Engineer: The binder covers a surface of strands, loops and one helix on a START-like domain-containing protein from Bacteroidota. What makes a better partner for that surface?

The target sequence is MARKKFTLEYIINSSPAILFEFVTDPSSLAQWFADYCDAQEDDYIFGWNGQYQKAELLEILNDDYVKYRWLDSPEDEYFSFKVYKSEISFETVLEVTDFADQKEIKDVSNLWDKQIDDLRYAIGAS

The starting design, a helical minibinder of 76 residues, is QDLEEEEREREERKKALKAEIWKAYRYFNLHIKDNPEFSEKFIEIFKEFLENKDKATEEELEEYAKEMKEILKEAQ

Folding the sequences together gives this model.
């Protein structure tokens, strides 16, 4: 029952600018996040196996973060990507924020782990 | 007023269930879709959800989510 916000961290072997492109540009998103992606202004559509889900771009700060909302989800929920270079390790960090039922967070985190592996392949990082 | 609050809460629970159903569908496409033992039934349930999502009760949405998650667990 309880919906929880959670954040995951990943190291991506790329520049922050390239990583940011891969979490914002439809043709780049279609290489890892979905089978299909298109956008017109703030209106995004993603597809898997011929089924489509719409999202809205809520907020974007170039080379910093982007926040999306699935249209069929609770109004106060979103998913987001934040990109930065660690001041300690100098590695590029991707922070993923999402919402899920408390008991589902492990399964949703495993989904993100797999999707981020696909992201690494798409941009040539490991 | 209490009835209006209960209706808003029910609608928010329905939205959360739809979100869970969509996450299960995305998980299926990443891990399971090429396994024919599980694919036909999973897809049938998801398509039924799509046809009924605007008029389904909270209880019907719970059943879709439950059935889909059970298939995903069996397919692990």
């Amino acid at each position: 029952m309880a919906r929880k916000k959670f954040t995951l961290e990943y190291i991506i072997n790329s520049s922050p600018a390239i990583l940011f492109e891969f979490v914002t540009d439809p043709s780049s998103l279609a290489q890892w996040f979905a089978d299909y992606c298109d956008a017109q202004e703030d209106d995004y559509i993603f597809g898997w196996n011929g089924q489509y889900q719409k999202a809205e771009l809520l907020e974007i700060l170039n080379d910093d973060y982007v926040k999306y909302r699935w249209l069929d989800s609770p109004e106060d929920e979103y998913f987001s990507f934040k990109v930065y270079k660690s001041e300690i390790s100098f590695e590029t960090v991707l922070e993923v924020t999402d919402f899920a039922d408390q008991k589902e967070i492990k399964d949703v985190s495993n989904l993100w782990d797999k999707q981020i592996d696909d992201l690494r392949y798409a941009i040539g990082a490991s | 007023q209490d009835l209006e609050e209960e209706e808003r809460e029910r609608e928010e629970r329905k939205k959360a269930l739809k979100a869970e159903i969509w996450k299960a569908y995305r998980y299926f496409n990443l891990h399971i879709k090429d396994n024919p033992e599980f694919s036909e039934k999973f897809i049938e349930i998801f398509k039924e959800f799509l046809e009924n999502k605007d008029k389904a009760t909270e209880e019907e949405l719970e059943e879709y989510a439950k059935e889909m998650k059970e298939i995903l667990k069996e397919a692990q």

Analyst: Every structure and outcome here is computed, with none measured in an experiment. Each round edits the working design, meaning the best binder so far. Edited residues always belong to the binder, and the partners they touch to the target.

Engineer: Round 1 is Tyr27Met + Glu62Gln. Tyr27, on the first helix, rests against target Leu111, while Glu62, on the third, has no steady partner.

Analyst: Predicted binding is greatly improved, and both edits enter the working design. Met27 reaches Asp107, Val108 and Leu111 on the target helix, where a flexible hydrophobic chain probably fits better than a rigid ring. Gln62 stays out of contact, so methionine is the likelier cause, though it is not isolated.

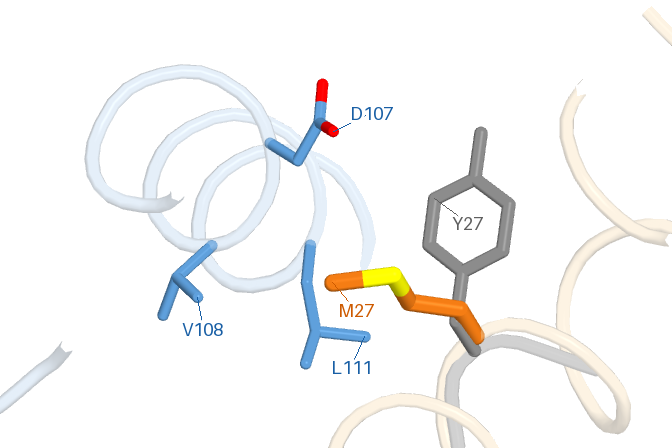
Tyr27Met beside target Asp107, Val108 and Leu111, with the old side chain gray, the new one orange and target residues blue. In every panel, a dashed line is a polar contact in that particular model; the text counts only contacts that most of the models share.

Engineer: Round 2 is Ala16Arg + Arg26His + Phe46Ile + Lys47Ser. Ala16 touches target Arg3, and Arg26 lies against Trp48 and Leu111. From the second helix, Phe46 meets Gln51 and Lys47 grazes it.

Analyst: The modelled interaction gets much weaker. Arg16, His26 and Ser47 hydrogen-bond to target Met1, Gln53 and Gln51 respectively, but binder positions 26 and 27 both lose Leu111, and binder Glu20 loses its salt bridge to Arg3. Histidine may be too short to replace arginine, although any of the edits could contribute.

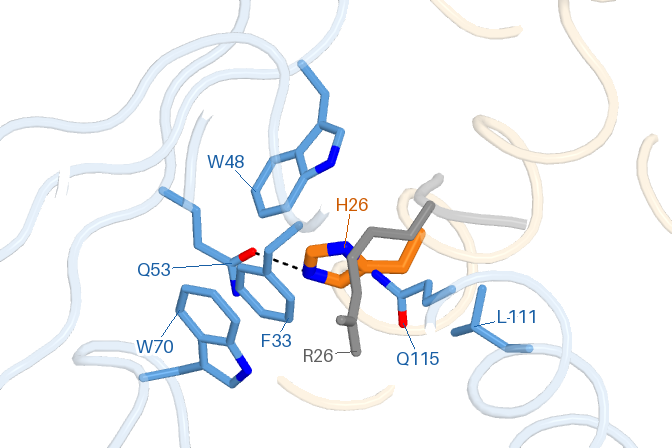
Arg26His among target Trp48, Gln53 and Leu111.

Engineer: What about round 3, Tyr25Phe + Met27Lys? Tyr25 leans on target Trp48 and Gln51 and hydrogen-bonds to the Trp48 backbone. Met27 covers Asp107, Val108 and Leu111.

Analyst: Predicted binding is sharply reduced. Phe25 keeps the packing but lacks the hydroxyl for that bond, and Lys27 only brushes Asp107 and Leu111. Both the missing bond and a charge beside hydrophobic side chains are plausible costs.

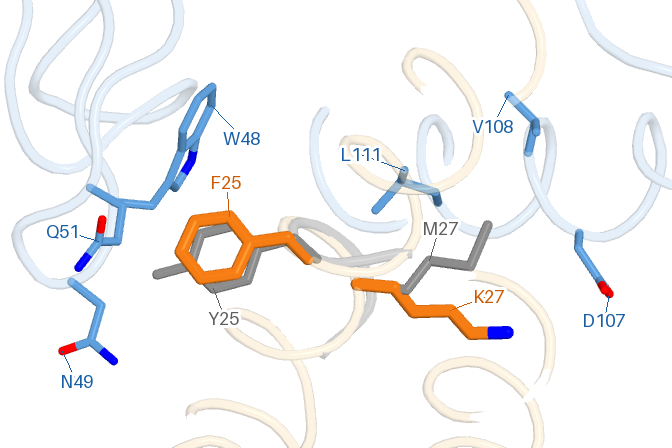
Tyr25Phe + Met27Lys near target Trp48, Gln51, Asp107 and Leu111.

Engineer: Round 4, Arg26Glu + Met27Gly, replaces neighbors that together span target Trp48 and the helix around Leu111.

Analyst: The modelled interaction becomes far weaker. The binder cannot be placed reliably, so its new contacts are unknown. Reversing a charge and deleting a side chain may undo the central packing, and glycine also tends to destabilize helices.

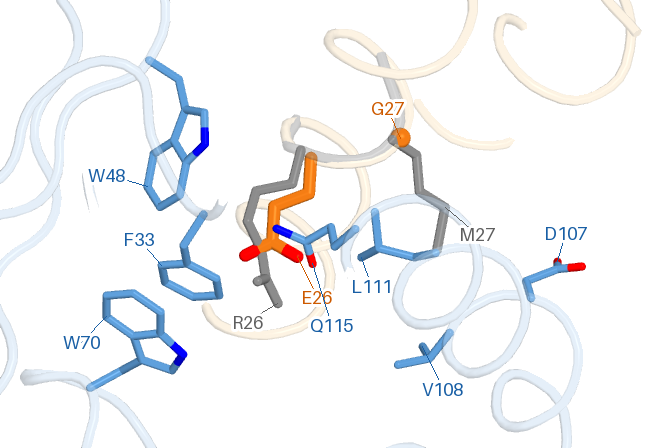
Arg26Glu + Met27Gly laid onto the earlier design's pose, with target Trp48, Val108 and Leu111.

Engineer: Round 5 pairs Met27Phe + Lys69Gln. Met27 sits on the target helix, and Lys69, from the binder's third helix, forms a salt bridge with Glu104.

Analyst: Predicted binding is reduced. Phe27 touches only Leu111, as tyrosine did, and neutral Gln69 hardly reaches Glu104. A poorly fitting ring, the lost charge pair or both could be responsible.

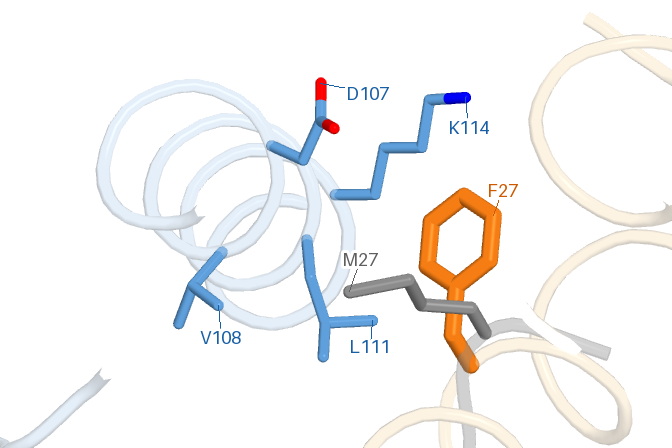
Met27Phe beside target Asp107, Val108 and Leu111.

Engineer: In round 6 it is Lys15Ala + Ala16Met. Lys15 lies along the target loop at Ser73 and Pro74 and pairs with Glu75, while Ala16 touches Arg3.

Analyst: Predicted binding is essentially unchanged, so neither edit is kept. Ala15 retains Ser73 and Pro74, and Met16 spreads over Met1, Arg3 and Pro74. Salt bridges to Glu75 and Arg3 disappear, so they may be worth little, or the added packing may compensate.

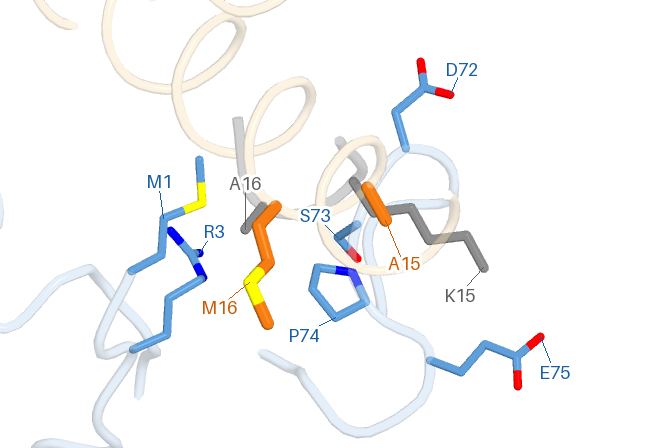
Lys15Ala + Ala16Met with target Met1, Arg3, Pro74 and Glu75.

Engineer: Round 7 is Lys23Ala + Leu30Val + Phe46Gly + Lys69Leu. Lys23 pairs with target Asp98, hydrogen-bonds to the Phe99 backbone and touches Val108. Leu30 meets Leu111 and Gln115, Phe46 meets Gln51, and Lys69 pairs with Glu104.

Analyst: Together they make the modelled interaction weaker. Ala23 and Gly46 lose their partners, Leu69 touches Glu104 without a complementary charge, and Val30 sits against Leu111 and Lys114. The cost may be spread across several of these losses.

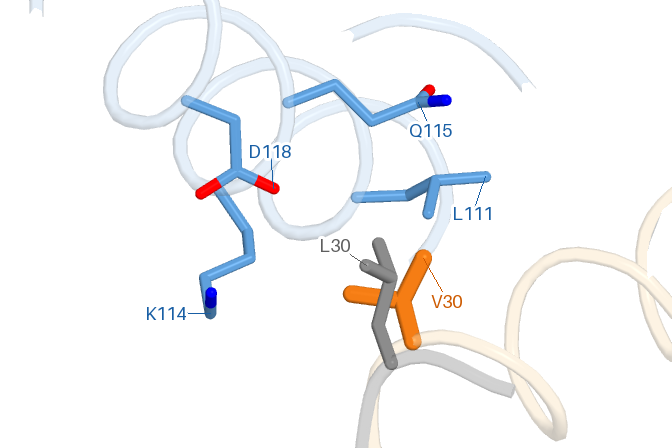
Leu30Val near target Leu111, Lys114 and Gln115.

Engineer: And round 8, Lys15Gly + Lys23Arg? These lysines pair with target Glu75 and Asp98 respectively.

Analyst: The modelled interaction stays about level. Gly15 only skims the loop, while Arg23 preserves the Asp98 and Phe99 bonds and adds Leu111. Either long, positive side chain seems acceptable at binder position 23.

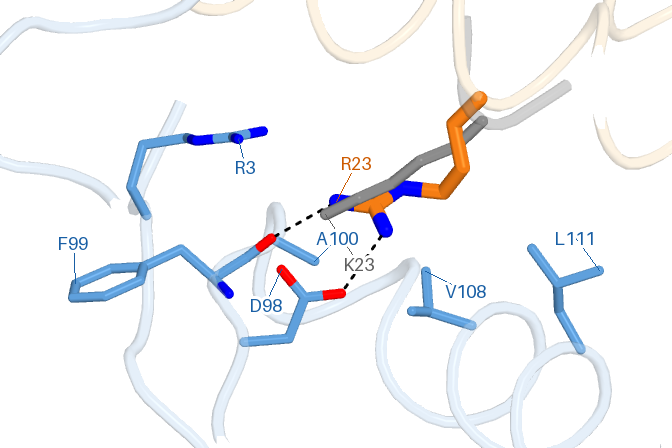
Lys23Arg with target Asp98, Phe99, Val108 and Leu111.

Engineer: Round 9 is Ala16Leu + Leu17Phe. Ala16 touches target Arg3, and Leu17 has no lasting contact.

Analyst: Predicted binding is greatly reduced. Leu16 reaches Met1, Arg3 and Pro74, much as the tolerated methionine did, and Phe17 touches Met1. Binder Lys53 loses a salt bridge to Asp72, but the contacts do not clearly explain so large a drop.

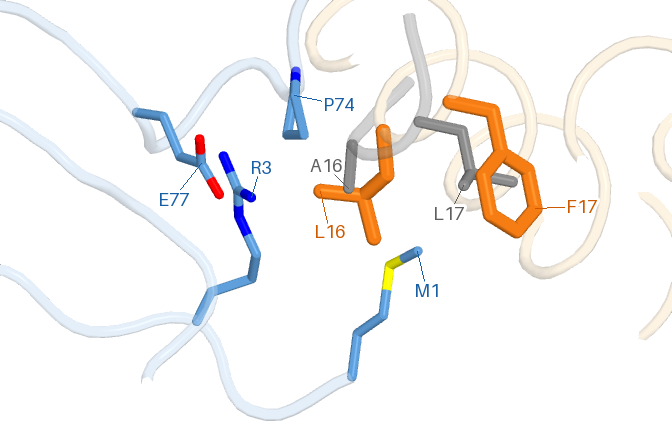
Ala16Leu + Leu17Phe beside target Met1, Arg3 and Pro74.

Engineer: Round 10 brings Glu12Gln + Lys15Arg. Glu12 grazes target Pro74 and Glu75, on the loop that Lys15 also contacts.

Analyst: The modelled interaction gets stronger, and the working design takes both edits. Gln12 hydrogen-bonds to the Glu75 backbone, while Arg15 trades the Glu75 salt bridge for backbone bonds to Leu71 and Ser73. Removing a negative charge beside this acidic loop may help, as may bonding to its backbone.

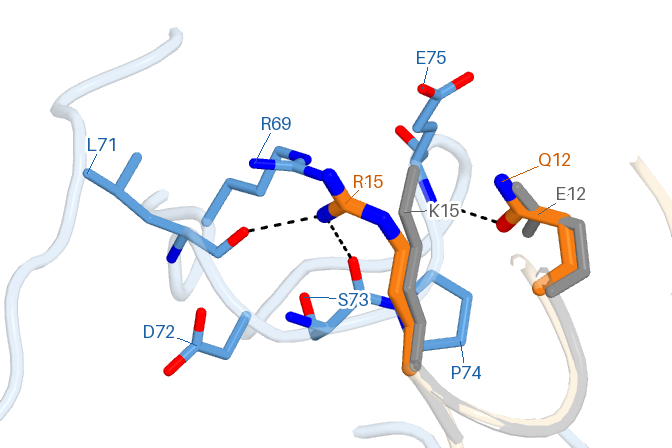
Glu12Gln + Lys15Arg along target Leu71, Ser73 and Glu75.

Engineer: Round 11 is Arg8Tyr + Leu30Ala + His31Phe + Leu50Gln. Arg8 has no steady partner, Leu30 touches target Leu111 and Gln115, His31 hydrogen-bonds to Lys114, and Leu50 rests on Gln51.

Analyst: Predicted binding is improved, and all four are carried forward. Tyr8 hydrogen-bonds to Glu75 and Gln50 to Gln51. Phe31 settles against Leu111 and Lys114, which little Ala30 barely reaches. The ring may take over hydrophobic packing while the polar groups find polar partners, but no edit can be credited alone.

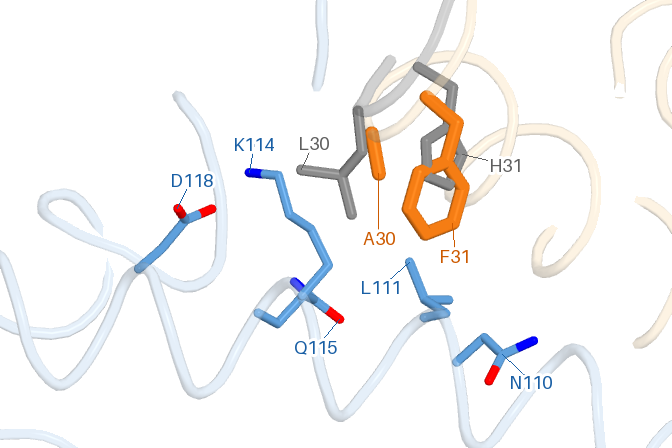
Leu30Ala + His31Phe with target Leu111, Lys114 and Gln115.

Engineer: Round 12 is Lys18Ala + Ala19Leu + Arg26His + Met27Phe. Lys18 touches target Asp72, and Ala19 touches Ser73. Arg26 now lies against Phe33, Trp48 and Leu111 and bonds to Gln115, while Met27 holds its helix patch.

Analyst: A much weaker modelled interaction results. Ala18 loses contact and His26 loses Leu111, although Leu19 gains Trp70 and Phe27 reaches Trp112 and Gln115. Binder Tyr8, Gln12 and Arg15 each lose a hydrogen bond to the loop, suggesting that extra bulk in the middle displaces the first helix.

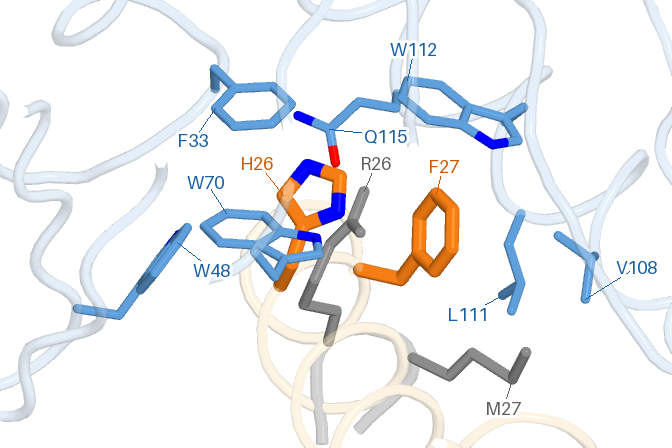
Arg26His + Met27Phe among target Phe33, Trp48, Leu111 and Trp112.

Engineer: How does round 13 fare, with Arg15Met + Glu20Gln + Met27Val + Asn29Thr? Arg15 bonds to the target loop, Glu20 pairs with Arg3 near acidic Asp101 and Glu104, Met27 covers its patch, and Asn29 grazes Trp48 and Asn49.

Analyst: Predicted binding is about the same. Met15 packs along the loop without hydrogen bonds, Gln20 bonds to Asp101, Val27 touches only Leu111, and Thr29 remains marginal. A smaller aliphatic residue seems tolerable at 27, though relief of charge repulsion at 20 could mask a cost.

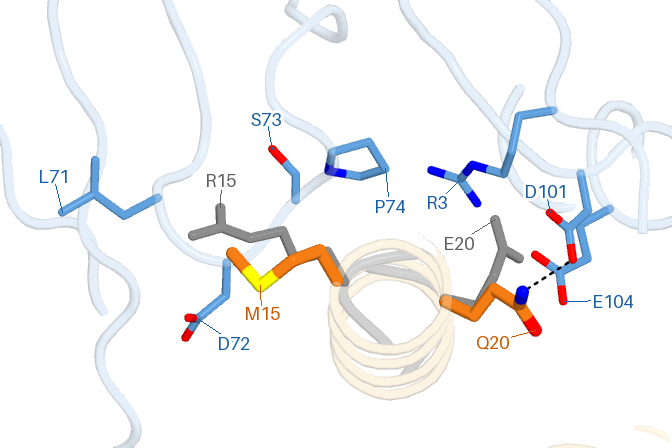
Arg15Met + Glu20Gln near target Arg3, Ser73 and Asp101.

Engineer: Round 14 is Lys23Gln + Tyr25Ala + Ile43Met + Lys69Glu. The lysines pair with target Asp98 and Glu104, Tyr25 holds Trp48 and Gln51, and Ile43 brushes Asn49.

Analyst: This set reduces predicted binding. Met43 gains Gln51, but Gln23 keeps only Val108, Ala25 loses contact, and Glu69 faces the like charge of Glu104. The lost salt bridges and missing ring are all plausible causes.

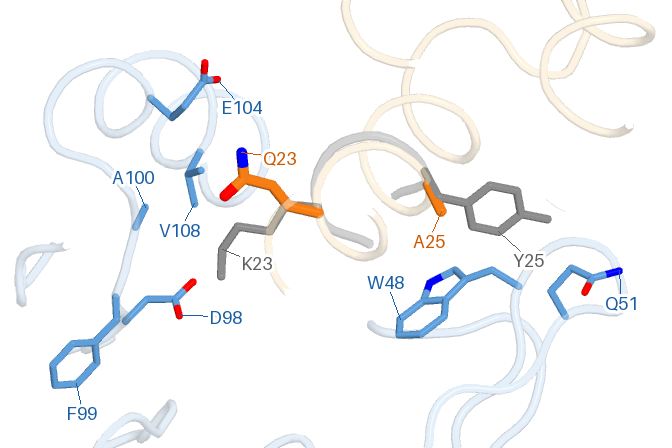
Lys23Gln + Tyr25Ala with target Trp48, Gln51, Asp98 and Val108.

Engineer: What happens in round 15, Glu20Ala + Lys47Arg? Glu20 bonds to target Arg3 and the Asp101 backbone, and Lys47 just reaches Gln51.

Analyst: The modelled interaction hardly changes. Ala20 only grazes Glu104, and Arg47 stays peripheral. Glutamate's attraction to Arg3 may be roughly cancelled by repulsion from Asp101 and Glu104.

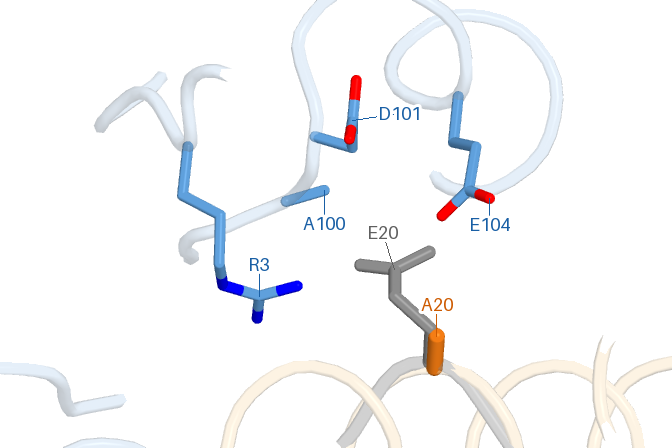
Glu20Ala beside target Arg3, Asp101 and Glu104.

Engineer: Round 16 is Arg15Lys + Asn35Asp + Lys47Glu + Glu51Ala. Arg15 bonds to target Leu71 and Ser73, Lys47 skims Gln51, and the other two lack steady partners.

Analyst: Predicted binding is effectively unchanged. Lys15 swaps the backbone bonds for the Glu75 salt bridge, and the rest gain nothing. This hints that Glu12Gln matters more than the arginine in round 10.

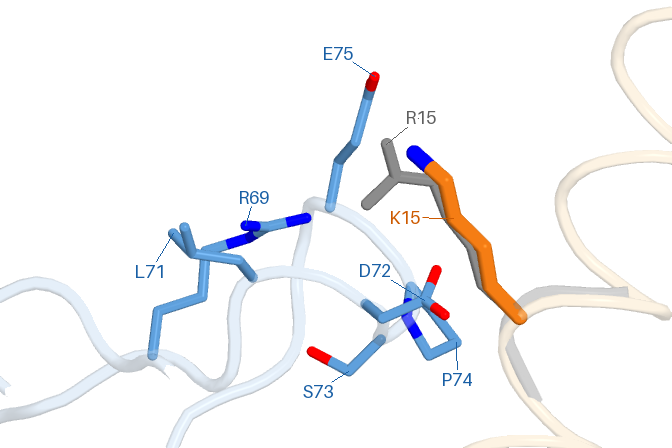
Arg15Lys along target Leu71, Ser73 and Glu75.

Engineer: Round 17 is Lys23Leu + Phe31Val. Lys23 bonds to target Asp98 and Phe99, and Phe31 covers Leu111 and Lys114.

Analyst: The modelled interaction weakens. Leu23 keeps Val108 but cannot make lysine's polar bonds, and Val31, apparently too short, loses contact. Either loss could account for the result.

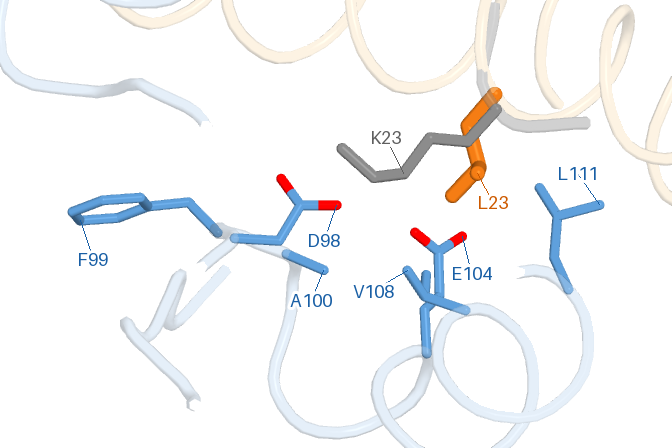
Lys23Leu with target Asp98, Phe99 and Val108.

Engineer: Round 18 is Lys18Ile + Glu20Ser. Lys18 rests on target Asp72, and Glu20 engages Arg3 and Asp101.

Analyst: There is no clear change in predicted binding. Ile18 still touches Asp72, and Ser20 hydrogen-bonds to Glu104, again suggesting that the Arg3 salt bridge is dispensable.

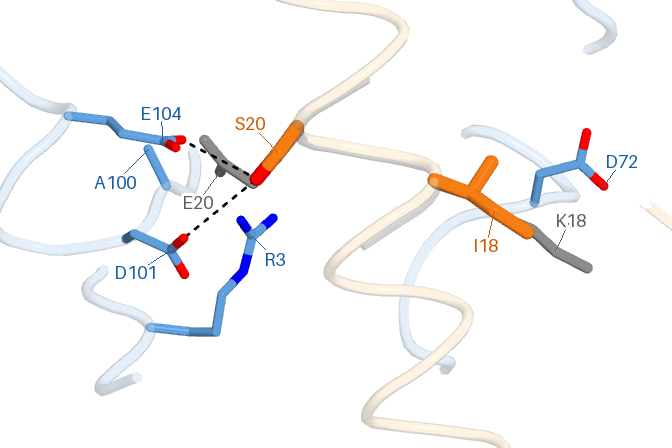
Lys18Ile + Glu20Ser near target Arg3, Asp72 and Glu104.

Engineer: Which design is best overall?

Analyst: The working design from round 11, whose predicted binding is greatly improved over the start, with a confidently modelled interface. It carries Arg8Tyr + Glu12Gln + Lys15Arg + Tyr27Met + Leu30Ala + His31Phe + Leu50Gln + Glu62Gln.

Its sequence is QDLEEEEYEREQRKRALKAEIWKAYRMFNAFIKDNPEFSEKFIEIFKEFQENKDKATEEELQEYAKEMKEILKEAQ

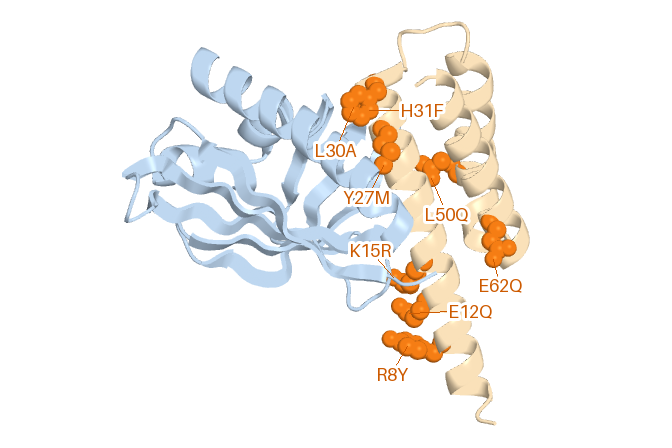
The final complex, with the target pale blue, the binder pale orange and side chains that differ from the start as orange spheres.

Engineer: So what does this target want from a binder?

Analyst: Because the edits come in groups, each preference is an inference. The predictions favor a first helix that lays hydrophobic Met27 and Phe31 around target Leu111, sets Tyr25 and Arg26 against target Trp48, and offers lysine or arginine at 23 to target Asp98. They also favor neutral hydrogen-bonding residues at binder positions 8 and 12 for Glu75 and at 50 for Gln51, plus a positive residue at 69 facing Glu104.

Binder positions 15, 20 and 47 appear tolerant. The predictions argue against replacing Arg26, putting a ring, lysine or glycine at 27, removing the positive charge at 23 or 69, or enlarging 16 and 17 together.